Our target was a bacterial isomerase, with this sequence: MQLDIFQVDAFSATPFGGNPAAVCPLQAWLPDATLQRIAAENNLSETAYFVRNGEGFELRWFTPTVEVDLCGHATLAAAWVLFEQLHEPSDVLRFTTRSGELRVRRDGERLSMDFPAKQPVAVEIAPGLLHALGLSSAQALYRTDDYLLVVEDEASIAGLTPDFAALARFDVRGIAVTAPGREFDFVSRWFGPNVGVNEDPVTGSAHTSLAPYWAARLGKKRLSAQQGGARKGQLWCEVLDNGRVLISGQGALYLKGTIFL

The starting design was a 78-residue minibinder: RKTEEELRREFVRRMAEIAADAFRVSLAIFLNQFAEETGGGGSEEEFAEAFEPWLENFLVPMADIYNFQYRRLERRLR

Predicted starting complex, target first:
Amino acid sequence: MQLDIFQVDAFSATPFGGNPAAVCPLQAWLPDATLQRIAAENNLSETAYFVRNGEGFELRWFTPTVEVDLCGHATLAAAWVLFEQLHEPSDVLRFTTRSGELRVRRDGERLSMDFPAKQPVAVEIAPGLLHALGLSSAQALYRTDDYLLVVEDEASIAGLTPDFAALARFDVRGIAVTAPGREFDFVSRWFGPNVGVNEDPVTGSAHTSLAPYWAARLGKKRLSAQQGGARKGQLWCEVLDNGRVLISGQGALYLKGTIFL
Amino acid sequence: RKTEEELRREFVRRMAEIAADAFRVSLAIFLNQFAEETGGGGSEEEFAEAFEPWLENFLVPMADIYNFQYRRLERRLR
Repeated sequence: MQLDIFQVDAFSATPFGGNPAAVCPLQAWLPDATLQRIAAENNLSETAYFVRNGEGFELRWFTPTVEVDLCGHATLAAAWVLFEQLHEPSDVLRFTTRSGELRVRRDGERLSMDFPAKQPVAVEIAPGLLHALGLSSAQALYRTDDYLLVVEDEASIAGLTPDFAALARFDVRGIAVTAPGREFDFVSRWFGPNVGVNEDPVTGSAHTSLAPYWAARLGKKRLSAQQGGARKGQLWCEVLDNGRVLISGQGALYLKGTIFL
Repeated sequence: RKTEEELRREFVRRMAEIAADAFRVSLAIFLNQFAEETGGGGSEEEFAEAFEPWLENFLVPMADIYNFQYRRLERRLR
């Protein structure tokens, strides 16, 4: 059996940026054990599989070890393959997933996904947090599922020295450290040792909180963002009046090939 | 060139736009969450109890944004 495979760097216009995902278009579902073994062989954060179903697609995501209920960057990667490699004619893709229907819209060179926004709540800077990041000061701390730590500038972000063992002791999904950007409205880095990802190159779900925060502070509904340390990706966020956020990005093809089973 | 009166009117208009946009978004997030948590049918008392802390959380950053914008106006008037 032969299957097509693509490796796409999501949230990047060029290879070596963003958050990589594998994408395997299927004619029909394979056994779950086979899908899991392919994802393990690929050894990327996620492998996305889709099957056409009427005018839409069924979409599933596998880490090397388990199927997950939702993965934003792998959804963007799957949509990118459908639009740019398979030339889907519609500007909107509908995915049926374990987490319900997801829609990805083509908007010029960007692909857009719609998520519920989350309102950050101001909290006192947790003892030990700054030390765990190698920081002497910060401007404020906010909380949703993540901590959002606001620092002065990009240099403060670049200079972080995260102690992942210490960071794992905080009772949050992850820690976003964020600042105003020079070329982007804001920048961030995201650390999630509690969820097995010491530093994630691009965390789409963190922007459901970062976007409302920065939109209010900057007085803008449409925001450009960059996330990452050594490996960086770019996102565009639009905060909507209905309490949702559009998270948009580009994709870049890294690998196109054939799996032999 | 803008007069002092035009700059002050611009400040008021811009600040009102920022506040209205931030309020609308934050309120929509709150309402979505309240509806989800109560199944769409919370009592007046449940709403008030949830609303006051949300409003306090919204007001603090608005004062900071106001002060930031006012200092920018002051620099333009010099």

Every structure and outcome here is a computed prediction, and none was measured in an assay.

The site combined helix, strand and loops. The binder's first helix ran past the target's Ala216, Gly219 and Lys221, over Val239 and the loop from Asp241 to Gly243, and alongside Ala117 to Gln119. Its second helix reached the target's Val121, Ala216 and Arg217. Each round tested one binder mutation against the running best.

## Round 1: I18K

We begin with I18K, which came out far behind the starting design in the prediction. The binder's Ile18 had rested against the target's Gly219, whereas with lysine the binder could not be placed reliably. Glycine leaves its stretch of backbone exposed, and a nonpolar side chain probably covers it better than a flexible, charged one.

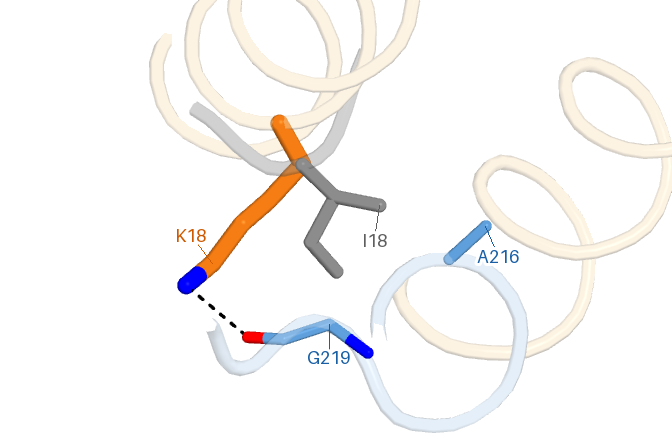
I18K near the target's Ala216 and Gly219, with the old side chain gray, the new one orange and target residues blue. In every panel, a dashed line is a polar contact in that particular model; the text goes by what most predictions agree on, which may be fewer bonds.

## Round 2: Q33E

Q33E came out ahead in the prediction and became the running best. On the first helix, Gln33 had made no consistent contact, while glutamate just grazed the target's Ala117, Lys118 and Gln119. A negative charge near that lysine may have helped, though such faint contact is thin evidence.

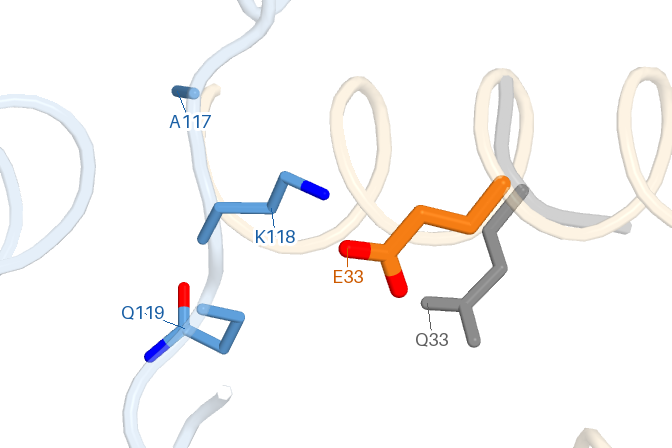
Q33E beside the target's Ala117, Lys118 and Gln119.

## Round 3: V25S

With V25S, the prediction put the design far behind. The binder's Val25 had sat against the target's Val239, which serine hardly reached, and the binder's Asp21 also lost touch with the target's Lys221. A small polar side chain presumably left that hydrophobic spot poorly covered.

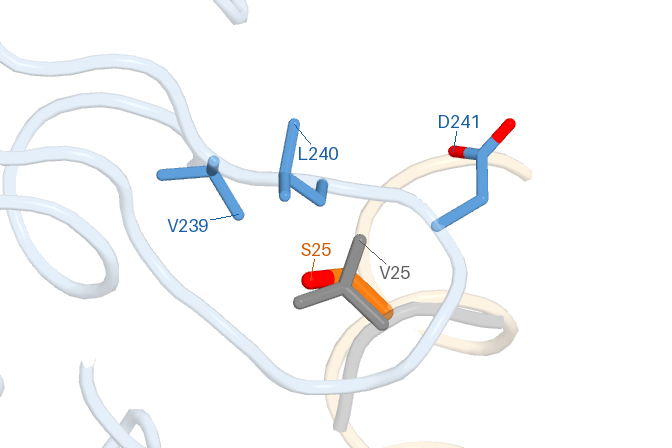
V25S with the target's Val239, Leu240 and Asp241.

## Round 4: Q69R

On the second helix, Q69R moved ahead in the prediction and was carried forward. Glutamine and arginine both hydrogen-bonded to the backbone of the target's Arg217, so that bond does not explain the gain. Elsewhere, the binder's Ile18, Val60 and Pro61 picked up the target's Ala216, Ala122 and Tyr142 respectively, while its Phe68 left Leu218. The binder may simply have settled a little differently.

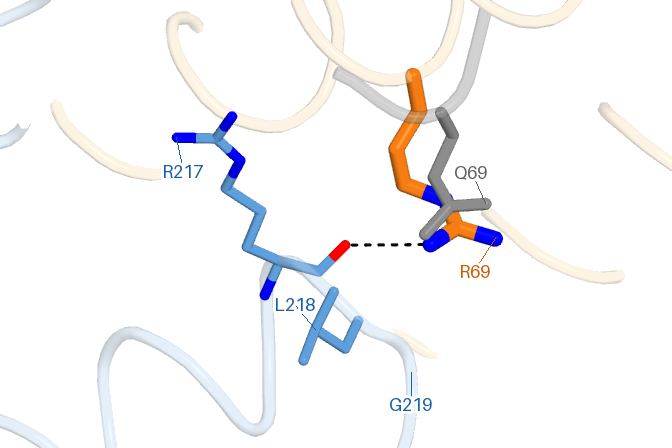
Q69R alongside the target's Arg217, Leu218 and Gly219.

## Round 5: V25N

V25N finished far behind the running best in the prediction. Asparagine still lay against the target's Val239, as valine had, but the binder's Ile18 and Phe68 lost the target's Ala216 and Gln139. Taken with serine, this suggests that reaching Val239 is not enough, and that the side chain should be nonpolar.

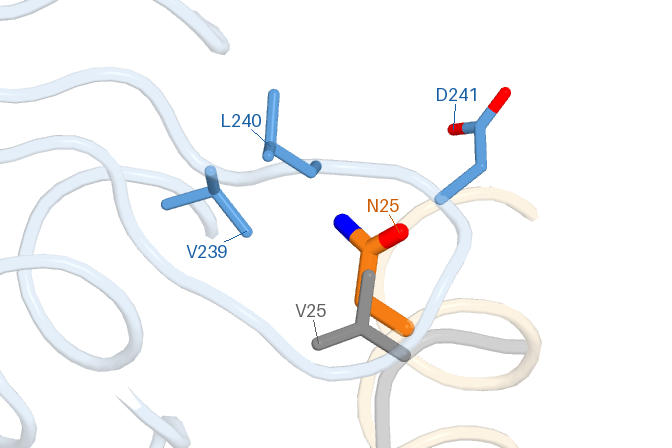
V25N near the target's Val239, Leu240 and Asp241.

## Round 6: I29V

The prediction placed I29V behind. In the first helix, Ile29 had touched the target's Ala117, Gln119 and Gly243. Valine, a carbon shorter, kept Ala117 and Gly243 but lost Gln119. Although the binder's Arg14 gained contact with the target's Gly219, the extra reach of isoleucine apparently mattered more.

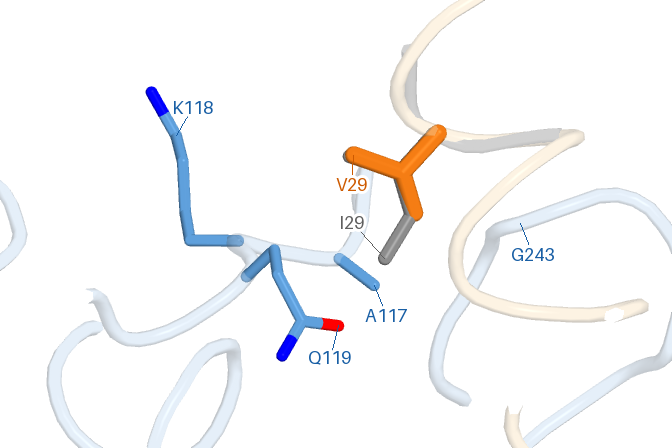
I29V among the target's Ala117, Lys118, Gln119 and Gly243.

## Round 7: A28L

Next came A28L, which fell far behind in the prediction. The binder's Ala28 had nestled against the target's Asn242, and with leucine no trustworthy arrangement of the complex emerged. The likely reason is space: where a helix passes close to a loop, a methyl group can fit and a bulkier side chain may push them apart.

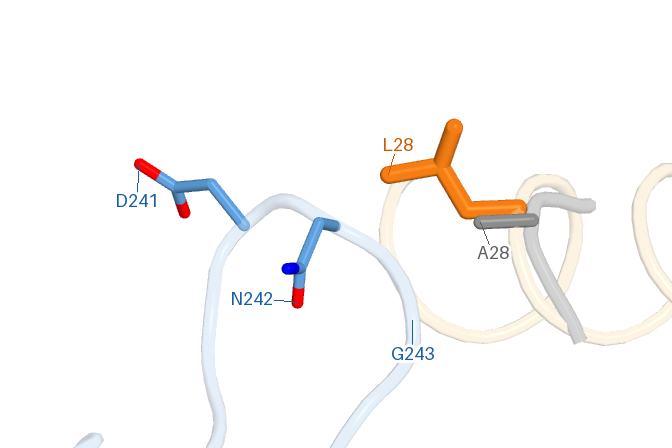
A28L facing the target's Asp241, Asn242 and Gly243.

## Round 8: S26Q

S26Q came out far behind in the prediction. The binder's Ser26 had hydrogen-bonded to the target's Gln119, which the longer glutamine touched without bonding. The binder's Arg14 gained contact with Gly219, but its Ile18 lost Ala216, its Val60 lost Ala122, and its Asp64 lost a hydrogen bond to Tyr142. Losses on both helices suggest that the extra length disturbed the whole fit.

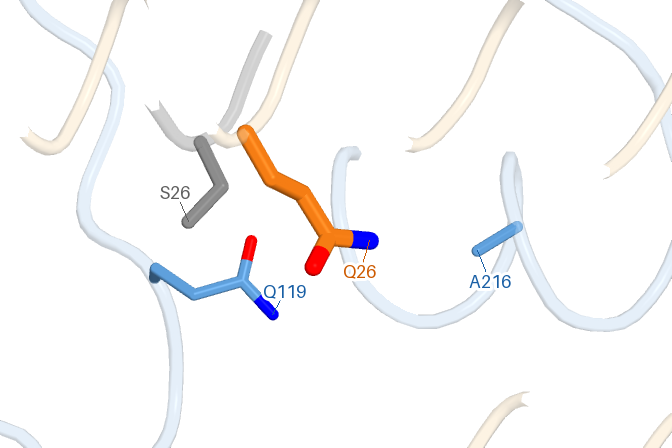
S26Q with the target's Gln119 and Ala216.

## Round 9: I65V

I65V left the design behind the running best in the prediction. Ile65, on the second helix, had spanned the target's Ala216 and Arg217, and valine kept only Arg217. The binder's Ile18, Val60 and Phe68 lost contacts too. As at position 29, valine seemed too short to fill the space.

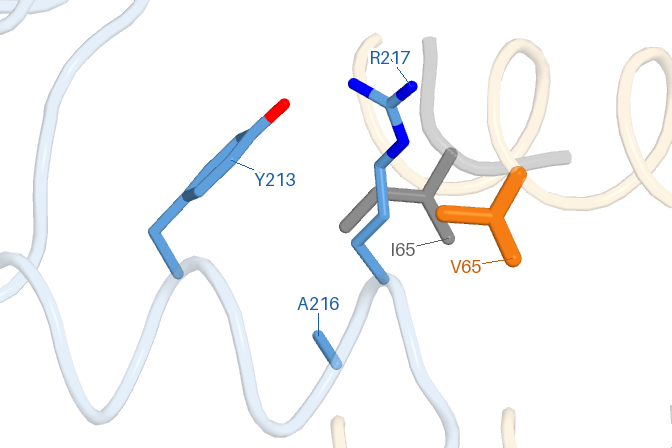
I65V against the target's Tyr213, Ala216 and Arg217.

## Round 10: R69Y

For R69Y, the predicted outcome was far behind. The binder's hydrogen bond from this position shifted from the backbone of the target's Arg217 to that of Leu218. Meanwhile the binder's Phe68 lost Gln139 and Arg217, and its Ile18 lost Ala216. A rigid ring may be unable to bond here without displacing its neighbours.

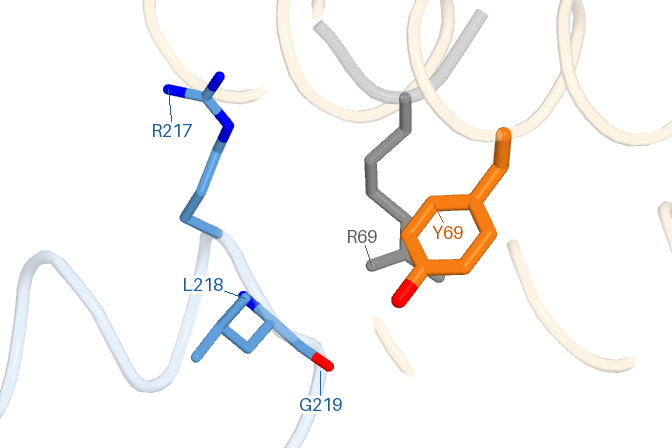
R69Y beside the target's Arg217, Leu218 and Gly219.

## Round 11: P61F

P61F came out far ahead in the prediction and became the running best. The binder's Pro61 had touched the target's Ala122 and Tyr142. Phenylalanine gave up Ala122, kept Tyr142, and reached Pro120, Tyr213 and Ala216. The binder's Ser26, Asp64 and Ile65 also drew against Gln119, Tyr142 and Tyr213 respectively, though its Val60 lost Ala122.

The ring probably filled a hydrophobic, partly aromatic hollow that proline had left largely empty. Removing proline, which lacks a backbone hydrogen to donate, may also have steadied the second helix.

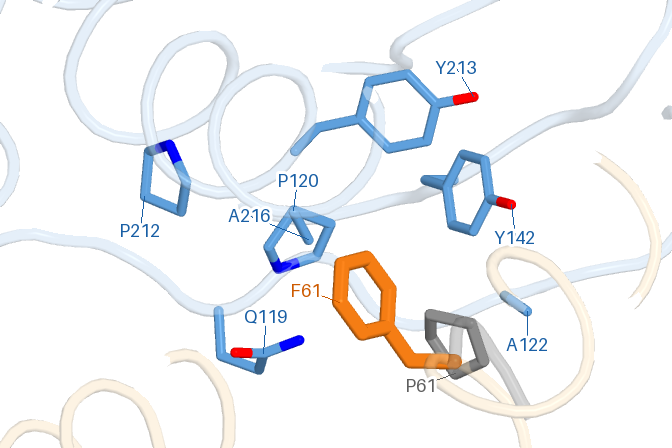
P61F amid the target's Pro120, Ala122, Tyr142, Tyr213 and Ala216.

## Round 12: E33D

E33D came out about level in the prediction, and glutamate stayed. By now the binder's Glu33 formed a salt bridge with the target's Lys118, whereas the shorter aspartate made no lasting contact. The bridge itself therefore seemed dispensable, perhaps because a nearby negative charge was enough.

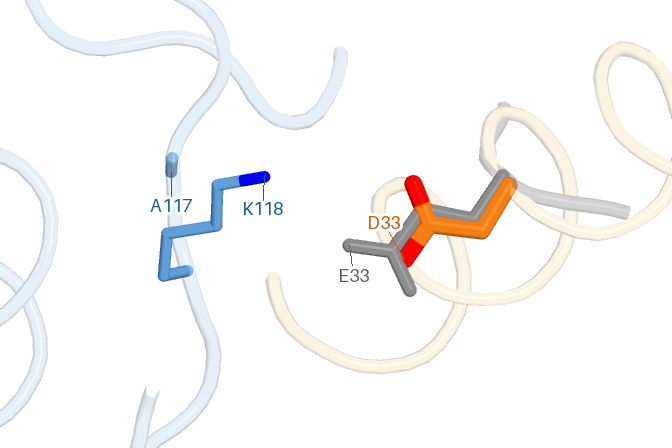
E33D near the target's Ala117 and Lys118.

## Round 13: R69Q

The reversal R69Q roughly tied with the running best in the prediction, so arginine remained. Both residues again bonded to the backbone of the target's Arg217. The binder's Arg24 moved against Asp241, and its Ile65 lost Tyr213. Arginine's earlier advantage was not evident with Phe61 in the binder, a reminder that a mutation's value can depend on its background.

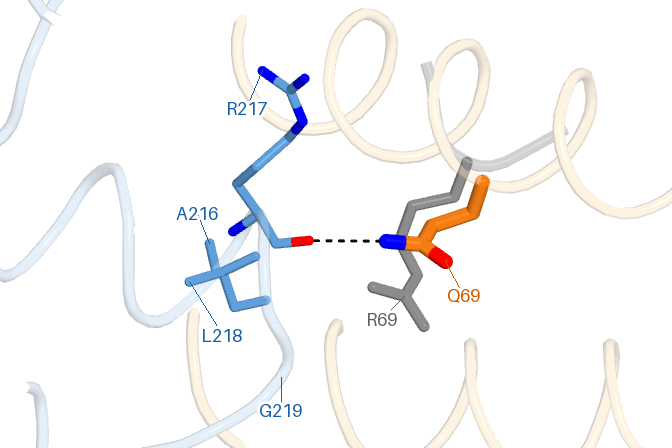
R69Q with the target's Ala216, Arg217, Leu218 and Gly219.

## Round 14: D64S

The prediction put D64S neither ahead nor behind, and it was not kept. Like aspartate, serine on the second helix touched the target's Tyr142 and hydrogen-bonded to it, while the binder's Arg24 gained contact with Asp241. The tyrosine appeared to need no charge on its partner.

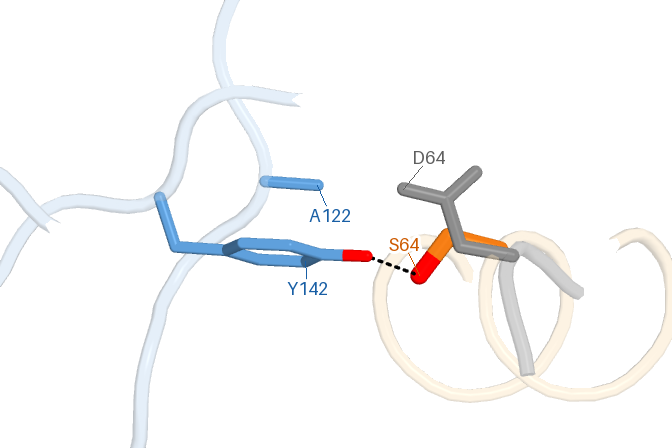
D64S beside the target's Ala122 and Tyr142.

## Round 15: D21E

D21E ended about even in the prediction, leaving the running best unchanged. The binder's Asp21 had leaned on the target's Lys221. Glutamate added a salt bridge to that lysine, and the binder's Arg24 no longer sat close to the lysine's positive charge. But glutamate also approached the target's negative Asp241, so attraction and repulsion may have cancelled.

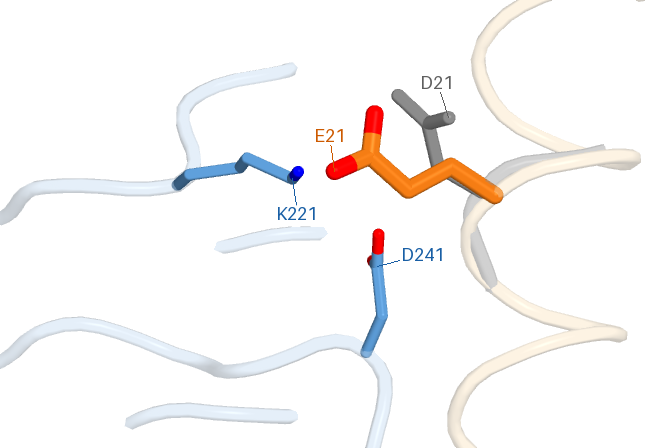
D21E with the target's Lys221 and Asp241.

## Round 16: F68H

With F68H the prediction stayed roughly level, and phenylalanine was retained. Either ring on the second helix lay against the target's Arg217, although with histidine the binder's Asp64 fitted less closely against Tyr142. This position apparently tolerated a smaller, more polar ring.

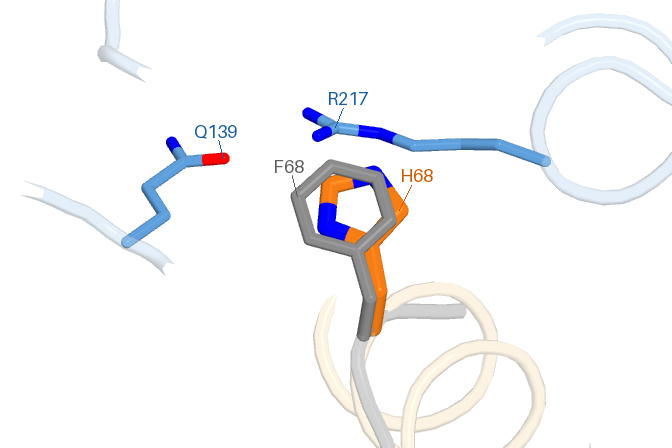
F68H near the target's Gln139 and Arg217.

## Round 17: I65D

I65D dropped far behind in the prediction. The binder's Ile65 had covered the target's Tyr213, Ala216 and Arg217, and aspartate traded that for a salt bridge to Arg217. Other contacts rearranged: the binder's Arg24, Ile29 and Asn57 gained some, while its Ile18, Ser26 and Glu33 lost some. Together with valine, this suggests a need for nonpolar bulk that a charge pair could not replace.

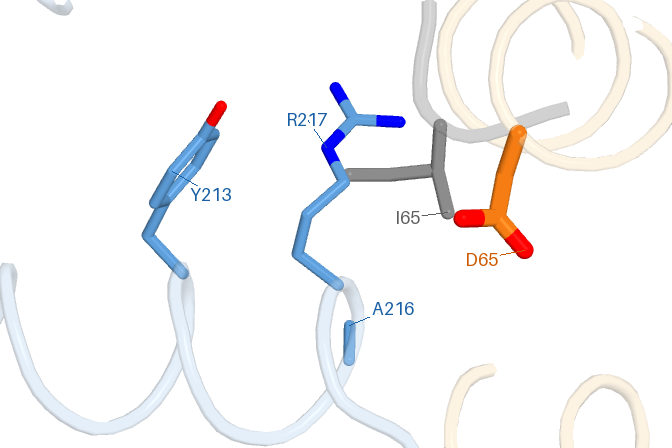
I65D facing the target's Tyr213, Ala216 and Arg217.

## What this target wants

The overall best was the design from round 11, carrying Q33E, Q69R and P61F. It came out far ahead of the start in the prediction, with a confidently modelled interface.

Its sequence was: RKTEEELRREFVRRMAEIAADAFRVSLAIFLNEFAEETGGGGSEEEFAEAFEPWLENFLVFMADIYNFRYRRLERRLR

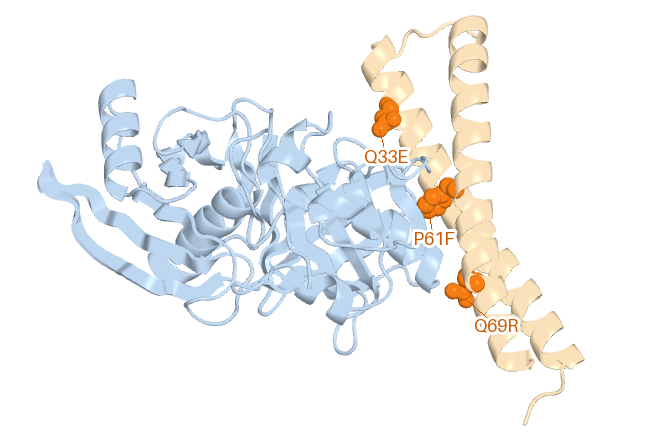
The final complex, with the target pale blue, the binder pale orange and side chains that differ from the start as orange spheres.

The predictions favored a closely fitted, largely nonpolar interface. On the binder's second helix, that meant phenylalanine at 61, among the target's Pro120, Tyr142, Tyr213 and Ala216, and isoleucine at 65. On the first helix, it meant isoleucine at 18 against Ala216 and Gly219, valine at 25 against Val239, and isoleucine at 29 reaching Gln119. Small residues did best at 26, where serine bonded to Gln119, and at 28, where alanine met Asn242.

Other binder positions allowed some choice: an acid at 21 or 33, aspartate or serine at 64, phenylalanine or histidine at 68, and flexible arginine or glutamine at 69. The predictions argued against polar or charged replacements at 18, 25 and 65, shortening 29 or 65, enlarging 26 or 28, and tyrosine at 69. They rewarded filling the hollow beside the target's tyrosines far more than adding a salt bridge.